The target was glyoxalase domain-containing protein 5, or possibly one domain of it. Its binding site combined a helical face with neighbouring strands and loops, mixing small and aromatic side chains with several charged ones.

Target sequence: MIKRLDHLVLTVRDVQATCAFYTRYLQMELITFKGDRKALKFGQQKINLHQYGNEFEPKAHHPTPGSGDLCFITSEPIKLIQTRLESKGIRLEEGPVQRTGANGPILSIYFRDPDGNLLELSNEL

Starting antibody Fv: VH: QITLKESGPTLVKPTQTLTLTCTVSGFSLTNVFINWIRQPPGKALEWLGVILFEEFNLYNAAFMSRLTITKDNSKNQVVLTMNNMDPVDTATYYCARGGRFGGRSPLKYWGQGTLVTVSS VL: DIQMTQSPSSLSASVGDRVTITCKASQDIKFLLAWYQQKPGKAPKLLIYDASKRQTGVPDRFSGSGYGTDFTFTISSLQPEDIATYFCQQYKSMTYTFGQGTKLEIK

This is the structural model for those sequences.
């Protein structure tokens, strides 16, 4: 029945700040759709953005900035990503550490976005 | 303990450049919005600008031609530079941040403020 | 920019009185409004956020209400230590704007 996650929605305190962060640090593609809505594309998925206090309908029952806990798989070595992020001022919350991914063990680093969403970047092992 | 502290107090002559440093402790400047706000004597607070990182800052349109805000995460410092000072710029200047995360938020943490006097 | 109009500009009341201060926004700001207390020579102190939520450590006598453009701040029973200037701030936009303040004095 379900093939894959097509997109998720994050409710954020400032859409432009989130766009700037994800393009700068995660190299996601900023797209605009339906005239004025913003999304961040990566691979075959996207993250749609809702502005806190002015969300598009229909919306989550409790749209809450900072409630996200997201893991992204990357083919780029985590050590190189860690070095690049740290050179740009990111402080890791944890890692590199081994975790359990959907398809097997992963090597992960953790940090926060401007709303405090937890971001995990991982290599499959 | 979260703290912010502005440098000064400062006496500046008209046309000179003001430089104020906000030194923070108890938190990392990474992913934290730092605002500058001023209050002329007996008047309302005026928001000057905000910085998250080098490529994301916003300034009040009334000041943007002479205002620069920069951030040095390694020194725990945010620096305000305002060119061409005039006596009407005399005010108490504050740096402030919101809660733990997020922009467009109430300002929970304020520095004690620093008096900037502009006179000949 | 979103203009915040606050009234009254000054207010004198007795200990125990109910005090009401209002702010009006020039455009719809939803619930994205805070109230601050500022004593002379001190930085502002956040009392109320998201229009009606009390900041940790703020006494129950302080409350806020409103949505959209009209907002009210109330002190249910005025205390001597409440002498200060009170002002609102909108954060619907990151270009923050503040009310001009209400100076509160005890009779």
């Amino acid at each position: 029945m379900i093939k894959r996650l097509d997109h998720l929605v994050l409710t954020v305190r400032d859409v432009q700040a989130t766009c700037a962060f994800y393009t700068r640090y995660l190299q996601m593609e900023l797209i605009t759709f339906k005239g004025d809505r913003k999304a961040l594309k990566f691979g075959q998925q996207k993250i749609n953005l809702h502005q806190y206090g002015n969300e598009f309908e229909p919306k989550a029952h409790h749209p809450t900035p900072g409630s996200g806990d997201l893991c992204f798989i990357t083919s780029e070595p985590i050590k190189l990503i860690q070095t690049r992020l740290e050179s740009k001022g990111i402080r890791l919350e944890e890692g590199p550490v081994q975790r359990t991914g959907a398809n097997g063990p992963i090597l992960s680093i953790y940090f926060r976005d401007p709303d405090g969403n937890l971001l995990e970047l991982s290599n499959e092992l | 303990q979260i703290t912010l502290k502005e440098s000064g107090p400062t006496l500046v002559k008209p046309t000179q450049t003001l430089t104020l440093t906000c030194t923070v402790s108890g938190f990392s400047l990474t992913n934290v919005f730092i605002n500058w706000i001023r209050q002329p004597p007996g008047k309302a607070l005026e928001w000057l600008g905000v910085i998250l990182f080098e490529e994301f800052n916003l300034y009040n349109a009334a000041f943007m031609s002479r205002l620069t805000i920069t951030k040095d995460n390694s020194k725990n410092q945010v620096v305000l530079t305002m060119n061409n000072m005039d006596p009407v710029d005399t005010a108490t200047y504050y740096c402030a941040r919101g809660g733990r995360f997020g922009g467009r938020s109430p300002l929970k943490y304020w520095g004690q403020g620093t008096l900037v006097t502009v006179s000949s | 920019d979103i203009q915040m109009t606050q009234s009254p500009s000054s207010l004198s009341a007795s200990v125990g009185d109910r005090v009401t201060i209002t702010c009006k926004a020039s455009q719809d700001i939803k619930f994205l409004l805070a109230w601050y207390q500022q004593k002379p020579g001190k930085a502002p102190k956040l009392l109320i956020y998201d229009a009606s939520k009390r900041q940790t450590g703020v006494p129950d006598r302080f409350s806020g209400s409103g949505y959209g453009t009209d907002f009210t701040f109330t002190i249910s029973s005025l205390q001597p230590e409440d002498i200060a200037t009170y002002f609102c701030q909108q954060y619907k936009s990151m270009t923050y704007t503040f009310g001009q303040g209400t100076k509160l004095e005890i009779k």

All structures and outcomes here were computed, and none was checked by experiment. Binder residues carry H: for the heavy chain or L: for the light, while target residues have no prefix. Numbering is sequential along each chain rather than by an antibody scheme. Each trial was made on the baseline, the best design up to that point.

## Trial 1: H:55 and L:31

Swapping H:Glu55 to His and L:Phe31 to Leu gave a much poorer predicted binder. The CDR-H2 glutamate had formed a salt bridge with Arg24, and the CDR-L1 ring had rested against Tyr52 and Gly53. The variant could not be placed reliably, and losing either the charge or the ring might have been responsible.

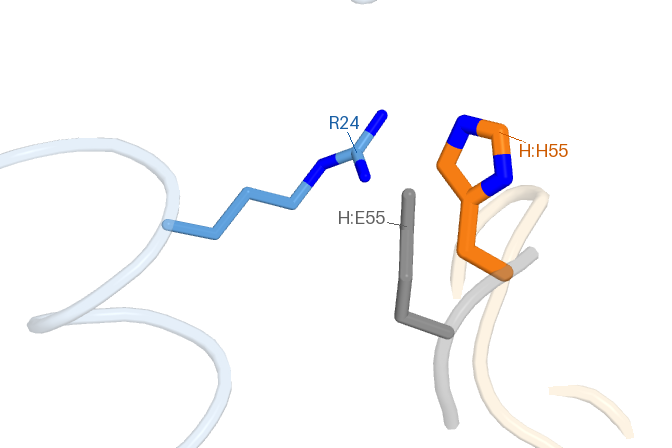
H:Glu55 to His near Arg24, overlaid on the earlier pose, with the old side chain gray, the new one orange and target residues blue. Here and below, any dashes link polar atoms that lie close in one sampled model; the description keeps to bonds found in a majority of the models.

## Trial 2: H:52

For H:Leu52 to Ile, the predicted effect was strongly negative. This CDR-H2 leucine had sat against Pro114, and no dependable pose emerged for its replacement. Isoleucine is similarly hydrophobic but branches nearer the backbone, so shape was the likely problem.

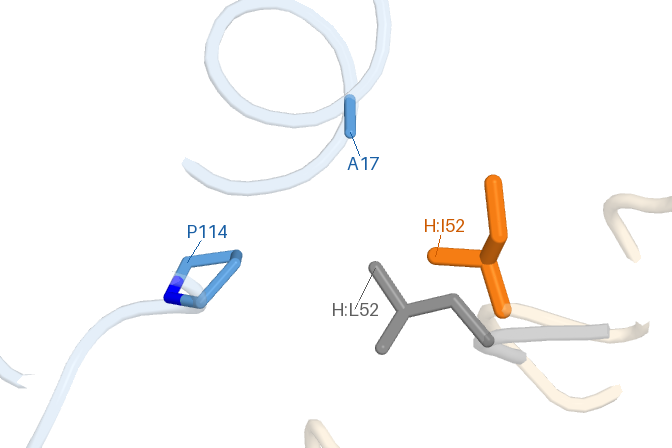
H:Leu52 to Ile, overlaid on the earlier pose beside Ala17 and Pro114.

## Trial 3: H:52 and L:31

H:Leu52 to Ile together with L:Phe31 to Tyr was expected to reduce affinity. The drop was smaller than with isoleucine alone, so tyrosine, which kept an aromatic ring available for Tyr52 and Gly53, may have partly compensated. The pose was too uncertain to show how.

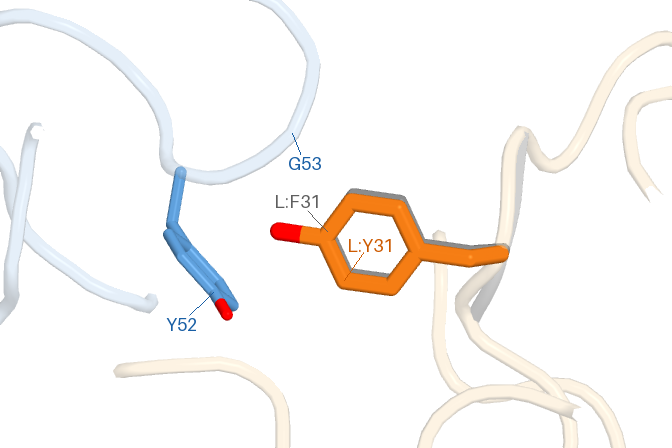
L:Phe31 to Tyr, overlaid on the earlier pose beside Tyr52 and Gly53.

## Trial 4: H:102

H:Gly102 to Leu produced a far poorer predicted binder. This CDR-H3 glycine had made a backbone-to-backbone hydrogen bond with Pro114. Such a close approach probably left little room for a bulky side chain, although the variant gave no trustworthy pose to confirm it.

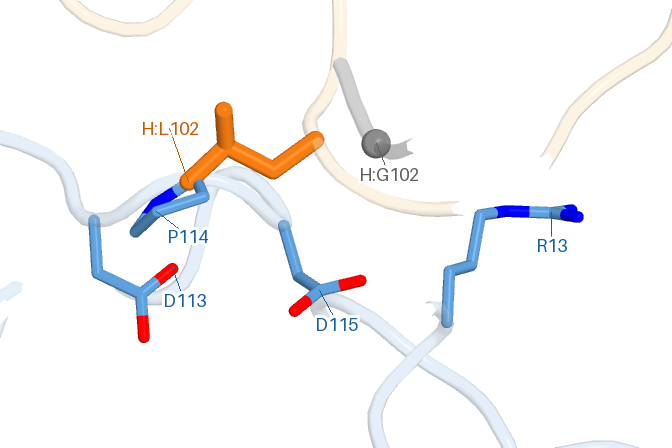
H:Gly102 to Leu, overlaid on the earlier pose among Arg13, Asp113, Pro114 and Asp115.

## Trial 5: H:28 and H:56

Pairing H:Ser28 to Gly with H:Phe56 to Met had a negative predicted effect. The CDR-H1 serine had only grazed Arg91, whereas the CDR-H2 phenylalanine had covered Gln16, Ala17 and Ala20 on the helix. Losing that flat ring seemed the likelier cause, but the swaps were not separated and the new contacts remained unresolved.

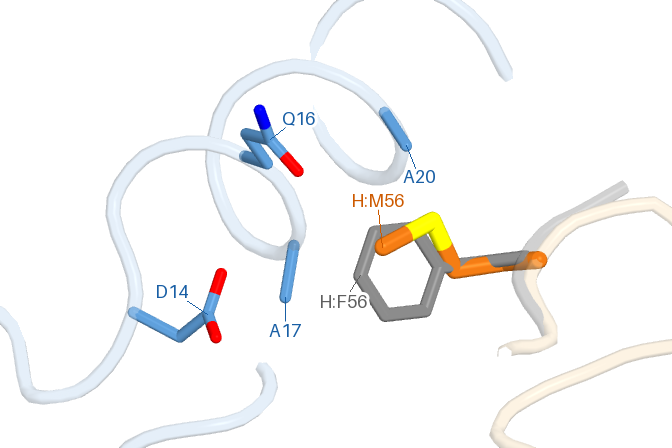
H:Phe56 to Met with Asp14, Gln16, Ala17 and Ala20.

## Trial 6: H:58 and L:30

H:Leu58 to Tyr plus L:Lys30 to Thr gave a better predicted binder. The CDR-H2 leucine had lacked any consistent contact, but tyrosine, longer and tipped with a hydroxyl, lay against Asp14 and hydrogen-bonded to Asp14 and Gln16. In CDR-L1, lysine had brushed Gly53 and Asn54, and threonine brushed only Gly53. Elsewhere, L:Met94 lost its contact with Asp14. Both swaps entered the baseline.

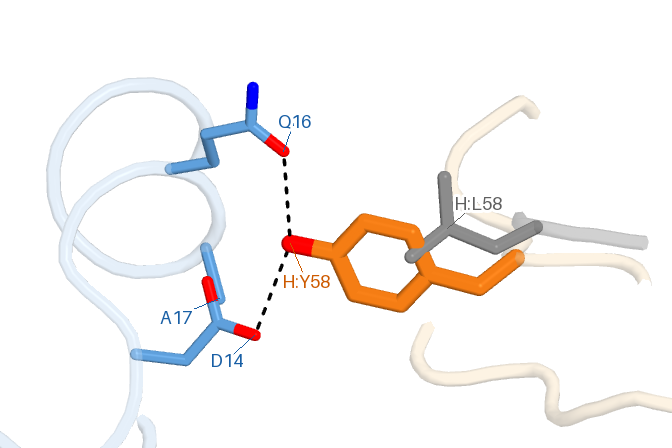
H:Leu58 to Tyr beside Asp14, Gln16 and Ala17.

## Trial 7: H:30 and L:30

H:Thr30 to Gln with L:Thr30 to Asp was expected to reduce affinity sharply. In CDR-H1, H:Thr30 had hydrogen-bonded to the Gly89 backbone and leaned on Ile90, while L:Thr30 had hardly reached Gly53. Glutamine may have been too long for that arrangement, but with no reliable pose, the added negative charge could not be excluded.

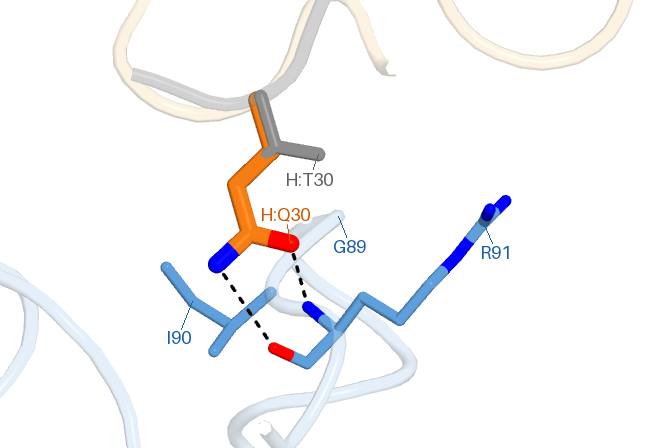
H:Thr30 to Gln beside Gly89, Ile90 and Arg91.

## Trial 8: L:30

Returning L:Thr30 to Lys left predicted affinity about the same. Lysine again skimmed Gly53 and Asn54, and L:Met94 regained Asp14. This pointed to H:Tyr58 as the source of the gain in trial 6. The baseline kept threonine.

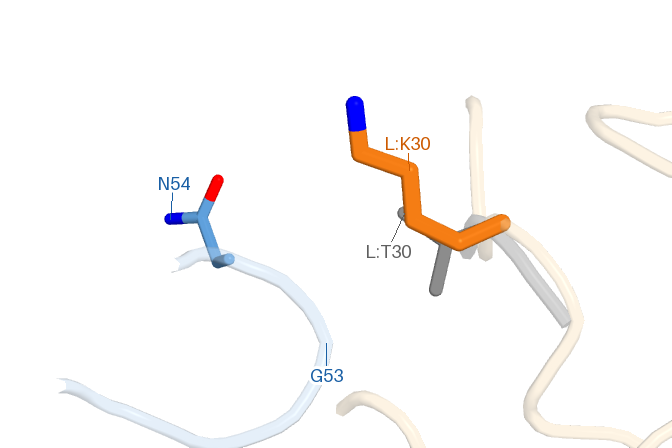
L:Thr30 to Lys near Gly53 and Asn54.

## Trial 9: H:30 and H:104

With H:Thr30 to Asn and H:Arg104 to Ala, the predicted effect was negative. Asparagine lost the Gly89 hydrogen bond and Ile90 packing, merely grazing Gly89 and Arg91. The CDR-H3 arginine had lain against Arg13, Asp14 and Gln51 and formed a salt bridge with Asp14, whereas alanine scarcely reached Arg13. Contacts from L:Phe31 to Gly53 and L:Leu32 to Tyr52 also disappeared. Either swap could have contributed.

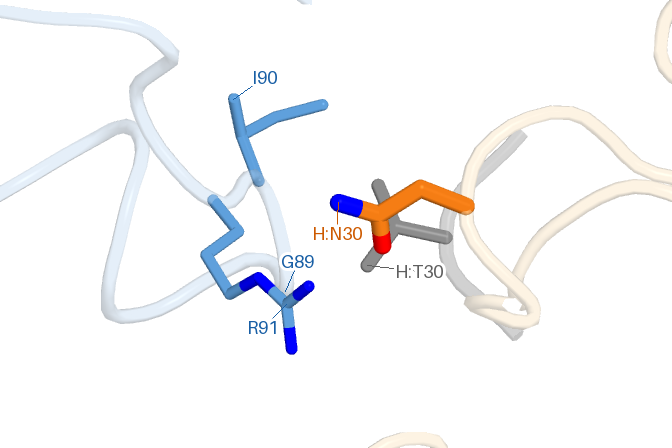
H:Thr30 to Asn with Gly89, Ile90 and Arg91.

## Trial 10: H:30 and H:104 again

H:Thr30 to Asn, now with H:Arg104 to Gly, made a much poorer predicted binder. Asparagine kept the Ile90 packing without the hydrogen bond, and glycine held no lasting contact, though H:Phe33 picked up Asp14. Only glycine versus alanine distinguished this variant from the previous one, so extra loop flexibility may have deepened the loss.

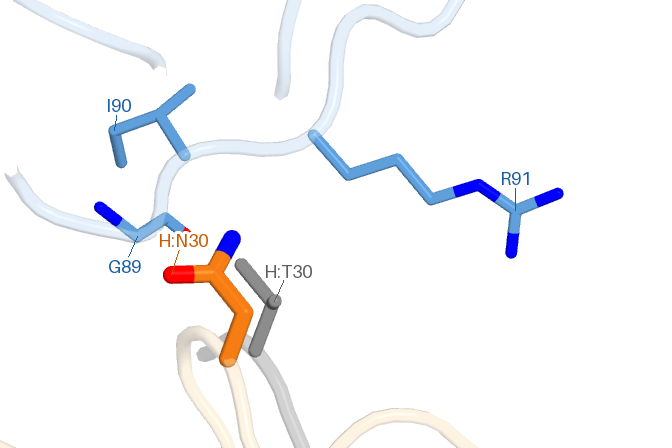
H:Thr30 to Asn next to Gly89, Ile90 and Arg91.

## Trial 11: H:100

H:Arg100 to Pro was expected to enhance affinity. This CDR-H3 arginine had no stable partner in the baseline, and in the starting design it had sat near the similarly charged Arg112. Proline nestled against Arg13, H:Arg104 gained a backbone hydrogen bond to that residue, and L:Met94 touched Asp14 again. Removing a positive charge and stiffening the loop may both have helped. The swap was carried forward.

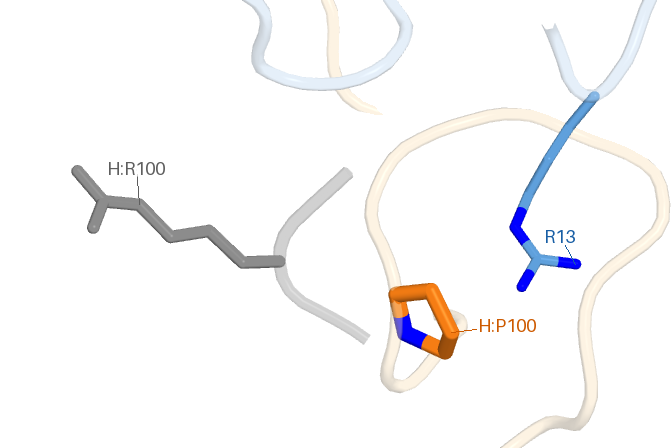
H:Arg100 to Pro beside Arg13, with the old binder overlaid on the new pose.

## Trial 12: H:101 and L:30

H:Phe101 to Tyr and L:Thr30 to Lys together had a positive predicted effect. Both CDR-H3 rings lay over Asp115 and Gly116, and lysine added only a glancing touch on Asn54, so the contacts did not explain the gain. Tyrosine was the likelier contributor, since lysine alone had been neutral in trial 8. Both joined the baseline.

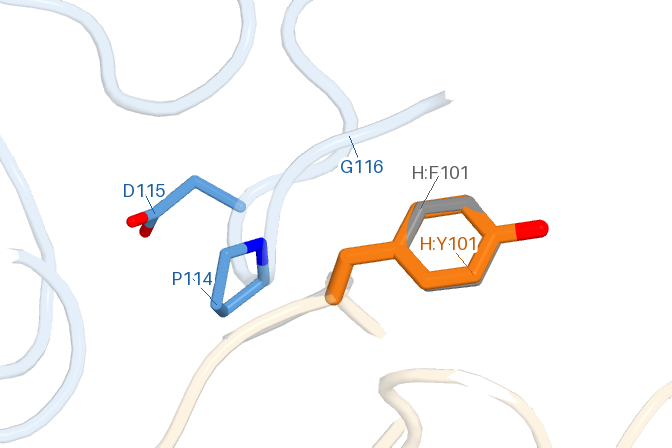
H:Phe101 to Tyr beside Pro114, Asp115 and Gly116.

## Trial 13: H:56

Swapping H:Phe56 to Ile yielded a far poorer predicted binder. Where the ring had spanned Gln16, Ala17 and Ala20, isoleucine reached only Ala20. H:Leu52 shifted from Pro114 to Ala17, and H:Tyr58 lost its hold on Asp14. A new salt bridge between L:Asp50 and Arg13 did not compensate. The ring apparently both covered the helix and positioned its neighbours.

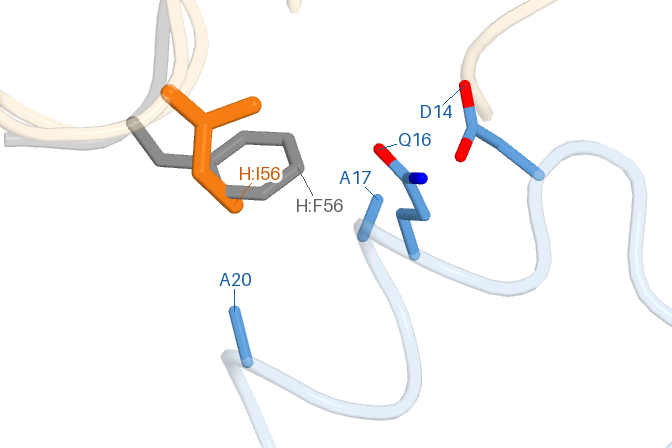
H:Phe56 to Ile with Asp14, Gln16, Ala17 and Ala20.

## Trial 14: H:29 and H:101

H:Leu29 to Ile with H:Tyr101 to Phe was expected to reduce affinity. Neither residue at H:29 in CDR-H1 steadily engaged the target. Phenylalanine kept the Asp115 and Gly116 contacts and added a backbone hydrogen bond to Arg13. H:Thr30 gained packing against Gly89, while H:Arg104 lost its packing against Asp14. The result fitted a preference for tyrosine, although isoleucine could have disturbed its own loop.

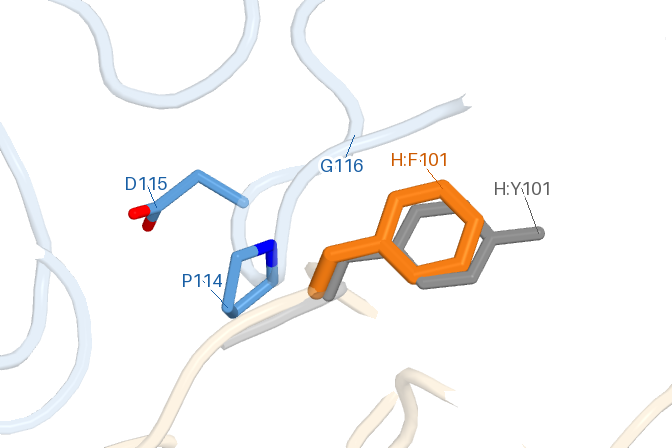
H:Tyr101 to Phe beside Pro114, Asp115 and Gly116.

## Trial 15: H:52 and H:55

For H:Leu52 to Met plus H:Glu55 to Ile, the predicted effect was strongly negative. Methionine still met Pro114, and isoleucine rested against Arg24, which glutamate by then only brushed. H:Tyr101 gained Arg112, but H:Asn31 lost Phe21, H:Phe53 lost Arg24, and H:Tyr58 lost its hydrogen bond to Asp14. Local packing seemed to come at the expense of the surrounding fit, with neither swap singled out.

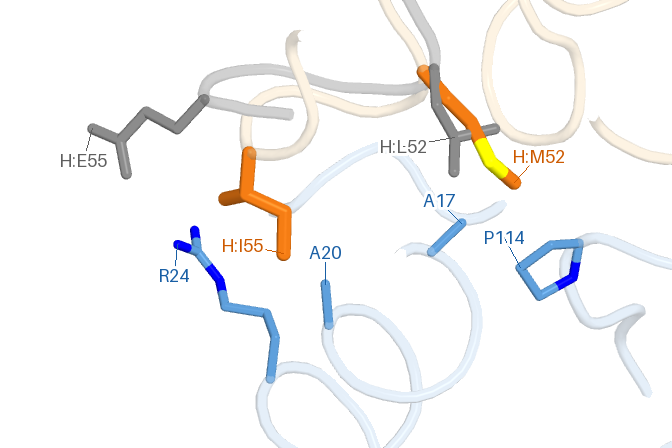
H:Leu52 to Met and H:Glu55 to Ile among Ala17, Ala20, Arg24 and Pro114.

## Trial 16: H:56 and H:101

H:Phe56 to Val with H:Tyr101 to Asp gave a much poorer predicted binder. The swaps removed one ring from the helix and another from Asp115 and Gly116, and no convincing pose resulted. Valine was probably too small, and aspartate may have been repelled by Asp115.

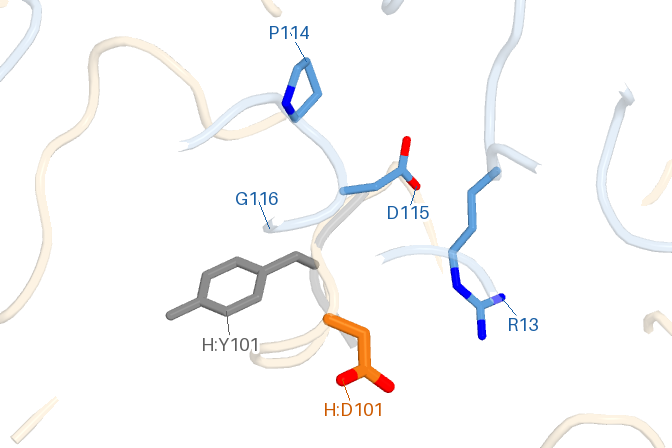
H:Tyr101 to Asp with Arg13, Pro114, Asp115 and Gly116.

## What the predictions favored

The best design came from trial 12 and was a far better predicted binder than the start. It carried H:Leu58 to Tyr, H:Arg100 to Pro and H:Phe101 to Tyr, with L:Lys30 restored.

Final sequence: VH: QITLKESGPTLVKPTQTLTLTCTVSGFSLTNVFINWIRQPPGKALEWLGVILFEEFNYYNAAFMSRLTITKDNSKNQVVLTMNNMDPVDTATYYCARGGPYGGRSPLKYWGQGTLVTVSS VL: DIQMTQSPSSLSASVGDRVTITCKASQDIKFLLAWYQQKPGKAPKLLIYDASKRQTGVPDRFSGSGYGTDFTFTISSLQPEDIATYFCQQYKSMTYTFGQGTKLEIK

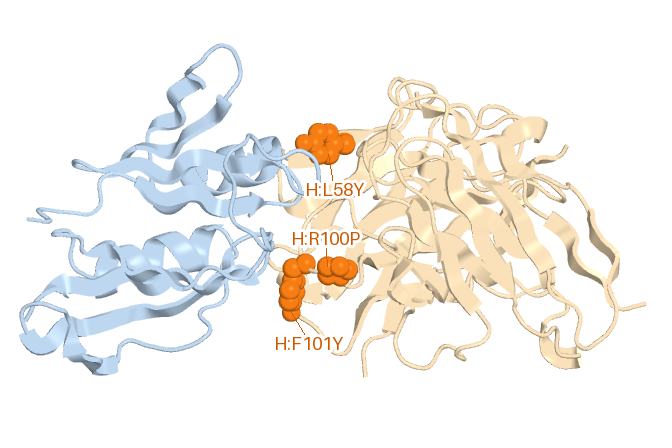
The whole final complex, with the target pale blue, the binder pale orange and side chains that differ from the start as orange spheres.

The predictions favored aromatic cover for the helix, from H:Phe56 alongside the unvaried H:Phe33 and H:Phe53. Around Asp14, they favored a hydrogen-bonding tyrosine at H:58 and a positively charged arginine at H:104, with proline at H:100 against Arg13. The stretch from Pro114 to Gly116 was best matched by leucine at H:52, glycine at H:102 and a ring, probably tyrosine, at H:101. A short hydroxyl-bearing threonine at H:30 appeared to suit Gly89 and Ile90, and a ring at L:31 appeared to suit Tyr52, though both positions were changed only in paired swaps. L:30 accepted lysine or threonine.

The predictions argued against non-aromatic replacements at H:56, altered branching at H:52 and bulk at H:102. On paired evidence, they also argued against shortening H:Arg104, replacing H:Glu55 or placing an acid beside Asp115.